A phenylalanine on a helix, flanked by a leucine and two histidines, marked this site on trafficking protein particle complex subunit 2-like protein from Fungi incertae sedis. The design was an 80-residue minibinder that faced it with two helices. All structures and binding effects described here were computed, and none was tested by experiment.

Target sequence: MAANSNMNGTNPKITGLAVIGKNNNPLYIRNFTNQPSLKYHFLAHTSCDVLEEKGLLYIMEDLSVYGYMTNTRIKFVLMVTVADTAIKDQDIKGIFRKIHSAYVDLQLDPFWDPETSSMISNQNFIRQIDAIVMKSSFA

Starting binder: MEPLTFAQILKLMIDTLEVKSKKAEEAKKSRRAARRARRELKWLKQWAKLYLEAADEEAENSEETKEAKEQLRALLRELD

In silico complex, binder last:
């Protein structure tokens, strides 16, 4: 099984997602690839410092990192492959809107509190995230 | 931005933990500063544990990465 740094095909693909609490605590971190997770944890963590800006936060070797912060200061960080097809702002905004909606549904759960919970384990939230990632297209 | 190795990422976490730990010690002079510093360190320790878990998923680590992992584990134990 070979890691191929040239996995940037014609279209971008979502490779990672983080949800970060208002105190910059990690709530949810996903790696949608078979690559090591440390890079995604690092990118999510370091994005906390720059999340006053929304949209494209920075570009690394083979990834673009995007950020979004809710009115309640919950932060979403999305990692996407760099590919030949450029990523449109409305595509990123649409993805964040869907993630935000899933998070709002999670907040309706009376047994979950982002201030005291260490990580999100709600299965409905996880399934919604999987669906968003599977159905996302940038073409 | 240049890519970082696993060892470099772990060393950055170690350095950050050391800085925040020192700030927490200095903050003992003020009740408000002490509470804030303890909270920041608490969450940074949670991030550090996630870094270690992620690094442990990798079957092969360089000698440098193995050393950084052990150093970070030792630091987390010390900060408990």
């Amino acid at each position: 099984m070979a890691a191929n740094s040239n996995m940037n095909g014609t279209n971008p693909k979502i490779t990672g997602l983080a949800v970060i609490g208002k105190n910059n605590n990690p709530l949810y971190i996903r790696n949608f690839t078979n690559q090591p997770s440390l890079k995604y944890h690092f990118l999510a963590h370091t994005s906390c410092d720059v999340l006053e800006e929304k949209g494209l936060l920075y570009i690394m070797e083979d990834l673009s990192v995007y950020g979004y912060m809710t009115n309640t200061r919950i932060k979403f960080v999305l990692m996407v492959t760099v590919a030949d097809t450029a990523i449109k702002d409305q595509d990123i905004k649409g993805i964040f809107r869907k993630i935000h909606s899933a998070y709002v549904d999670l907040q309706l759960d009376p047994f979950w509190d982002p201030e005291t919970s260490s990580m999100i384990s709600n299965q409905n939230f996880i399934r919604q995230i999987d669906a968003i990632v599977m159905k996302s297209s940038f073409a | 931005m240049e890519p970082l190795t696993f060892a470099q990422i772990l060393k950055l976490m170690i350095d950050t933990l050391e800085v925040k730990s020192k700030k927490a010690e200095e903050a003992k002079k003020s009740r408000r500063a002490a509470r804030r510093a303890r909270r920041e360190l608490k969450w940074l320790k949670q991030w550090a544990k996630l870094y270690l878990e992620a690094a442990d998923e990798e079957a092969e680590n360089s000698e440098e990465t193995k050393e950084a992992k052990e150093q970070l584990r030792a630091l987390l134990r010390e900060l408990d």

The first candidate changed I to L at position 9, and predicted binding was reduced. In the binder's first helix, I9 had rested against target L38 and F42, whereas the mutant could not be docked with confidence. Since the two side chains are the same size, shape probably mattered.

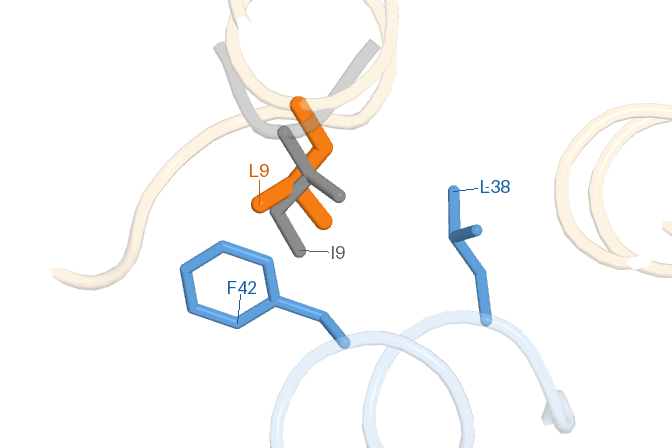
I to L at position 9 near target L38 and F42, with the old side chain gray, the new one orange and the target blue. Only one of the repeated predictions is pictured each time, with dashes for its possible hydrogen bonds; some don't hold up in repeat predictions, and the text doesn't count them.

Combining I to L at position 9, Y to T at position 51 and A to V at position 55 had a strongly negative predicted effect. From the second helix, Y51 had covered target L38, H41, F42 and H45 and hydrogen-bonded to H45, while A55 only grazed L38. No reliable binding mode emerged. Threonine may have been too small to replace the ring, though it was not tested alone.

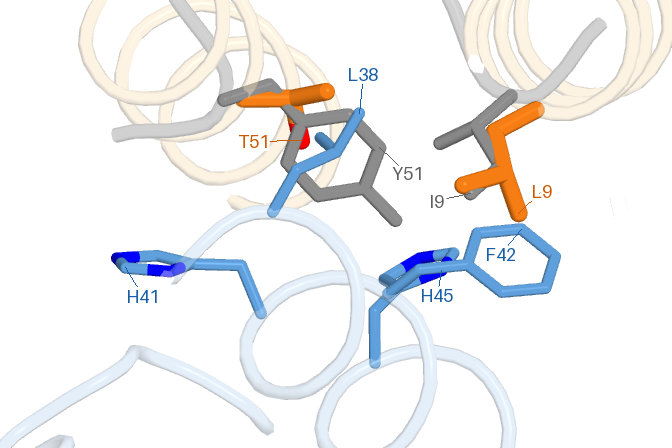
Y to T at position 51 and I to L at position 9, with target L38, H41, F42 and H45.

With W to V at position 43, the modelled interface improved, and this candidate became the current lead. The tryptophan, in the second helix, had lain against target N23 and N25; valine touched only N25. The contacts did not explain the gain, but a smaller side chain may have suited this polar loop.

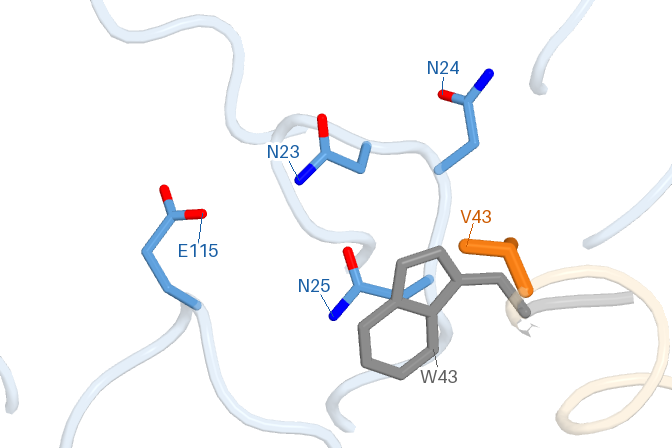
W to V at position 43, with target N23, N24, N25 and E115.

Mutating L to E at position 50 reduced predicted binding. This second-helix leucine had met target P26, H41 and M119, and glutamate exchanged H41 for I29. A charge among these largely nonpolar neighbors was probably costly.

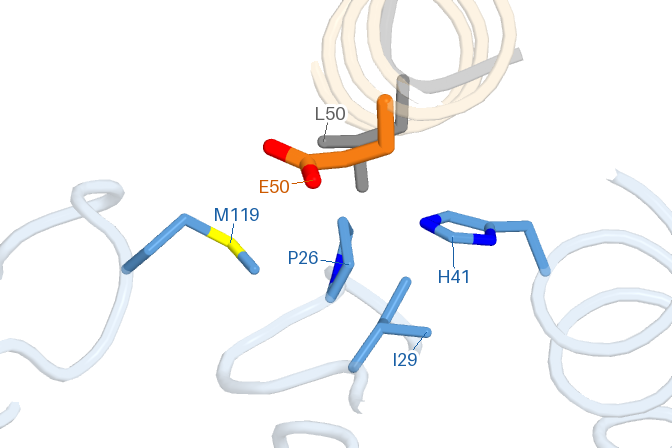
L to E at position 50, with target P26, I29, H41 and M119.

The next candidate carried L to F at position 10, L to Q at position 50 and A to L at position 55, and the modelled interface deteriorated sharply. F10 loosened the leucine's hold on target L38, Q50 lost H41, and L55 still only brushed L38. Binder F6 also left target P36. Both replacements of L50 so far had given up H41, but here the blame could not be assigned to one mutation.

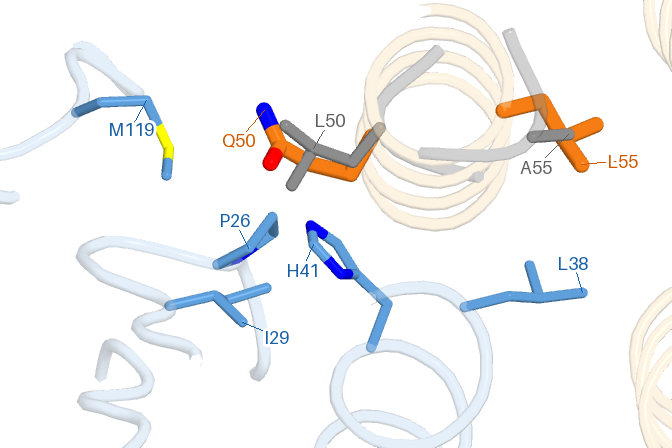
L to Q at position 50 and A to L at position 55, with target P26, I29, L38, H41 and M119.

For A to W at position 54, the predicted effect was strongly negative. Alanine had fitted against target S37, L38 and H41. Tryptophan kept L38 and H41 but lost S37, while binder F6 and L10 came away from P36 and L38, respectively. The large ring probably wedged the partners apart.

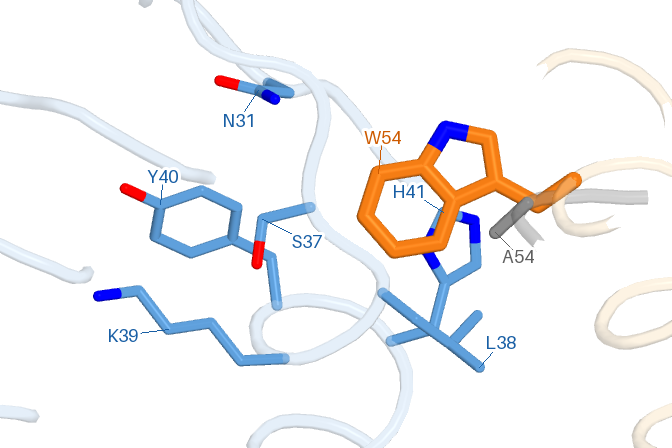
A to W at position 54, with target S37, L38, H41 and their neighbors.

Predicted binding was essentially unchanged by L to A at position 12, A to V at position 55 and E to Q at position 57. A12 no longer reached target F42, V55 settled against L38, and Q57 traded a hydrogen bond to S37 for contact with P36. Binder F6 shifted from P36 to S37, L50 lost H41, and A54 lost S37. Gains and losses may have cancelled, and the current lead stayed.

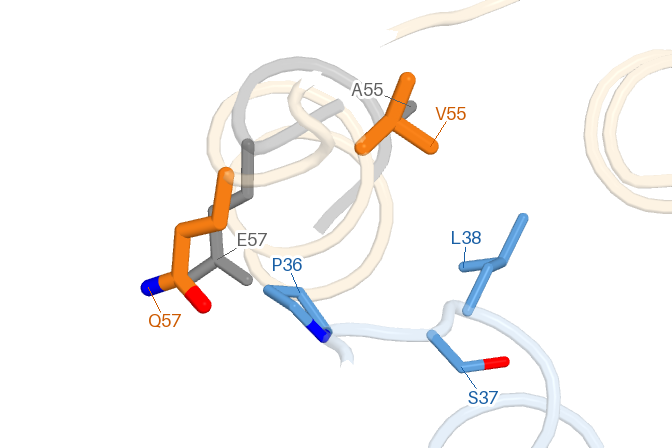
E to Q at position 57 and A to V at position 55, with target P36, S37 and L38.

The modelled interface deteriorated with M to F at position 13. The ring made fuller contact with target H45 than methionine had, and the backbone of binder L50 gained a hydrogen bond to H41, but binder L10 lost L38. The added bulk may have displaced the first helix.

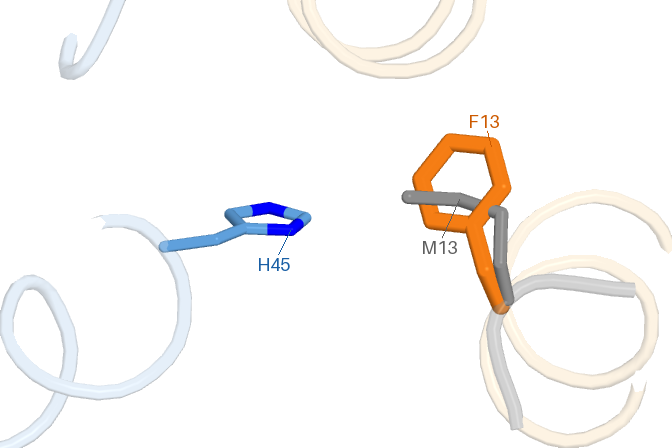
M to F at position 13, with target H45.

Together, F to L at position 6, Y to R at position 51 and E to L at position 58 greatly reduced predicted binding. F6 had touched target P36 and L38, and E58, in a loop, had touched P36. The new complex was too uncertain to interpret. Arginine was plausibly a poor match for the leucine and aromatic rings around Y51, but its share of the loss was unknown.

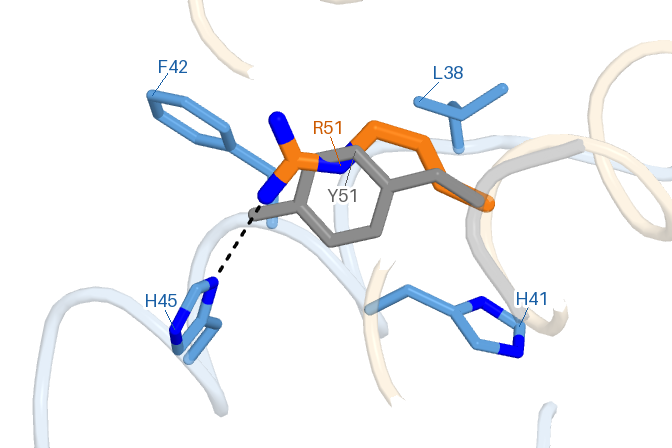
Y to R at position 51, with target L38, H41, F42 and H45.

The predicted effect of P to N at position 3, L to I at position 12 and T to R at position 16 was positive, and all were carried forward. In the current lead, neither P3 nor T16 had held a steady contact. Now N3, in the N-terminal loop, hydrogen-bonded to target E61, and R16 formed a salt bridge with D49, while I12 maintained the contact with F42. Pairing with these acids probably helped, although no mutation was isolated.

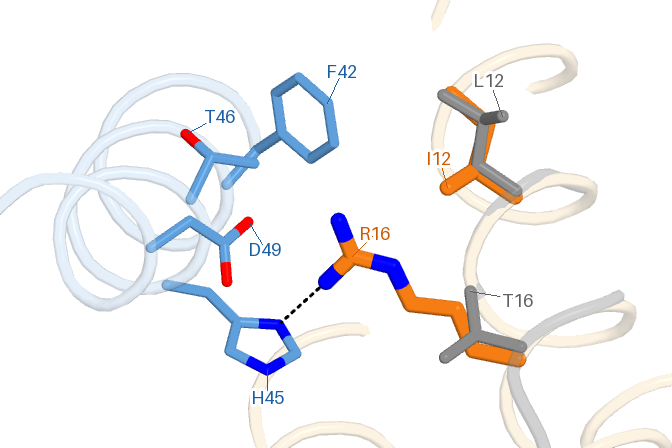
L to I at position 12 and T to R at position 16, with target F42, H45, T46 and D49.

Predicted binding was much reduced by L to T at position 10, R to N at position 39 and L to M at position 50. The original residues had contacted target L38, N23 and the patch around P26, respectively. With no dependable docking for the mutant, the cause remained unresolved.

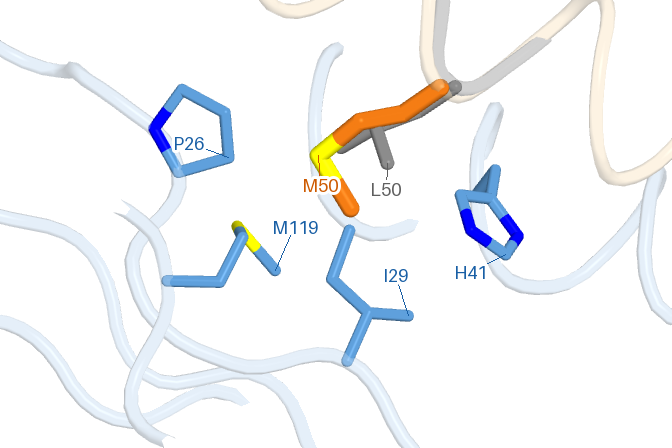
L to M at position 50, with target P26, I29, H41 and M119.

Changing E to R at position 26 improved predicted binding and gave a new current lead. Neither side chain, in the first helix, steadily touched the target, so the contacts offered no explanation. Altered charge or helix stability was a possibility.

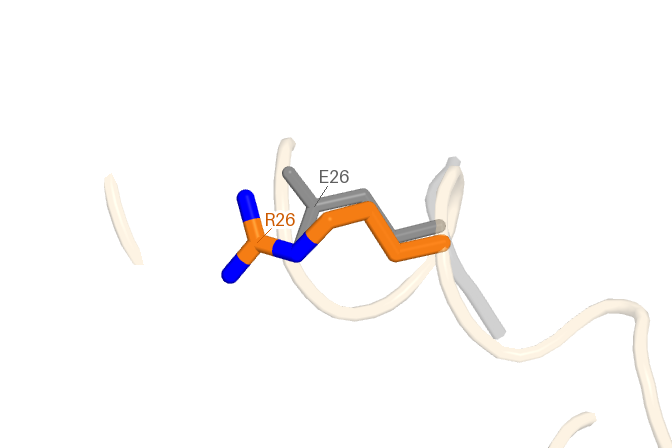
E to R at position 26, with no target residue close enough to draw.

With M to S at position 1, the predicted effect was neutral, and methionine was kept. Serine gave up the contact with target M60, suggesting that this terminal contact contributed little.

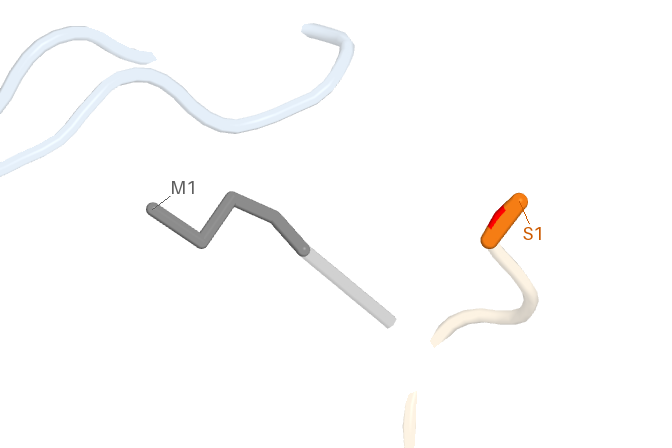
M to S at position 1, with the old binder overlaid on the new pose and no target residue close enough to draw.

A candidate with E to P at position 2, R to K at position 31 and Y to I at position 51 left predicted binding about the same and was not adopted. Positions 2 and 31 stayed clear of the target. I51 retained target L38, H41 and F42 but lost H45, while binder M13 gained F42 and H45. Binder L50 lost H41, and E57 lost its bond to S37. Hydrophobic coverage, with help from M13, apparently could substitute for the tyrosine.

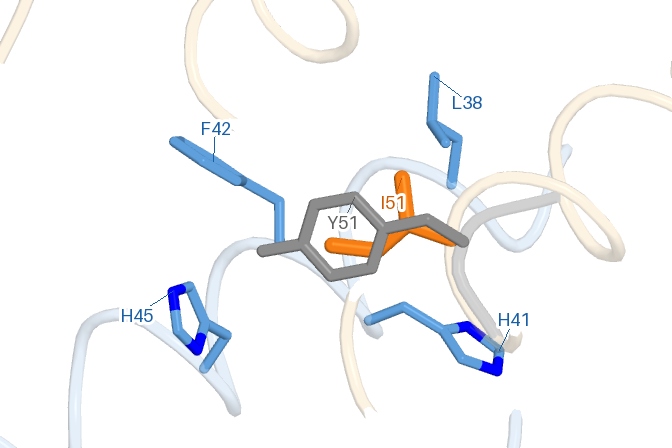
Y to I at position 51, with target L38, H41, F42 and H45.

The modelled interface improved with F to P at position 6, I to M at position 9 and L to T at position 44, which all joined the current lead. P6 left target P36 and only skimmed L38, and T44 lost a faint contact with H45. M9 kept L38 and F42 and also reached K39. Binder M13, V43 and E58 gained H45, N24 and L38, respectively. Unbranched methionine may have adapted where leucine could not, but the credit belonged to the set.

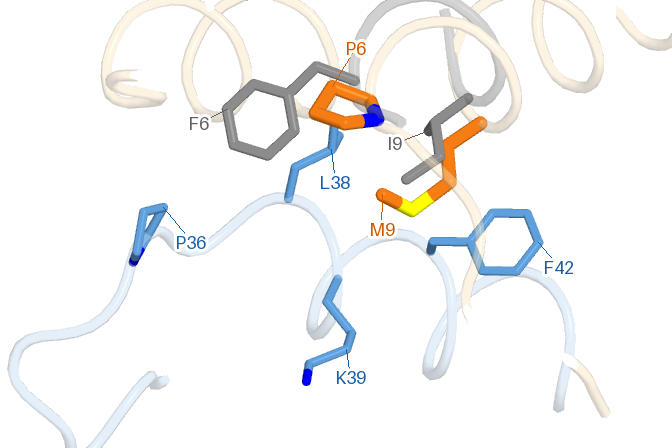
I to M at position 9 and F to P at position 6, with target P36, L38, K39 and F42.

After E to N at position 60, predicted binding was effectively unchanged. Neither version of this loop residue engaged the target, although binder N3 lost its bond to E61 and E58 lost L38. The mutation was not retained.

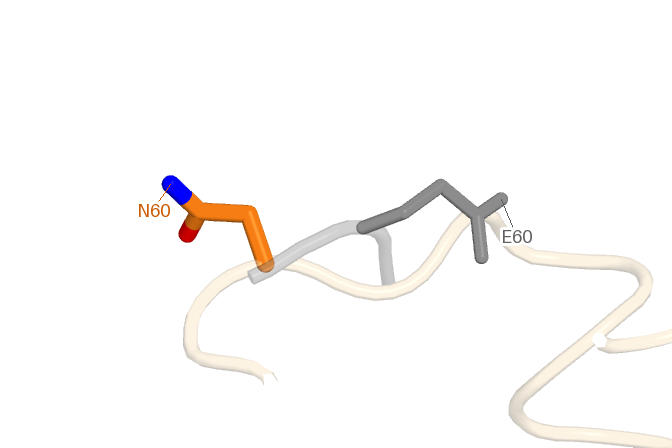
E to N at position 60, with the old binder overlaid on the new pose and no target residue close enough to draw.

The best design therefore carried N3, P6, M9, I12, R16, R26, V43 and T44. Its predicted binding was greatly improved over the start, and its interface was modelled with confidence.

Final binder: MENLTPAQMLKIMIDRLEVKSKKAERAKKSRRAARRARRELKVTKQWAKLYLEAADEEAENSEETKEAKEQLRALLRELD

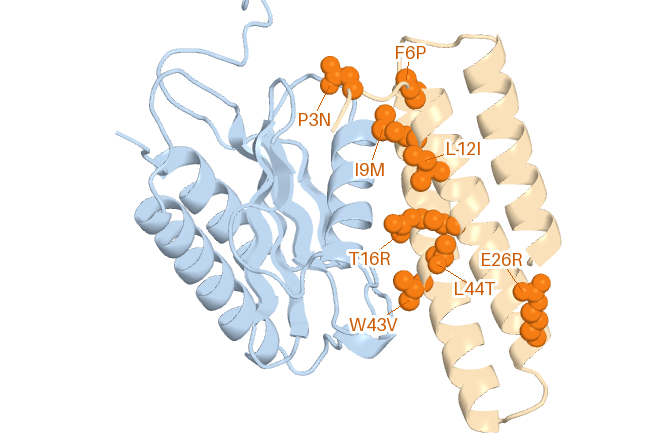
The final complex, with the target pale blue, the binder pale orange and side chains that differ from the start as orange spheres.

The predictions favored hydrophobic coverage of target L38, H41, F42 and H45, supplied by methionine at binder position 9, isoleucine or leucine at 12, and tyrosine at 51, where isoleucine was tolerated in combination. They favored leucine at 50 against P26 and H41, a small alanine at 54, and valine over tryptophan at 43. Binder W47 contacted target I20, P26, I29, A44 and H45 and hydrogen-bonded to the N24 backbone, but was never varied. At the rim, the preferred design placed arginine at 16 against D49 and asparagine at 3 against E61, with another arginine away from the interface at 26. The models argued against leucine at 9, large aromatics at 13 and 54, and glutamate at 50, and, less directly, against threonine or arginine at 51.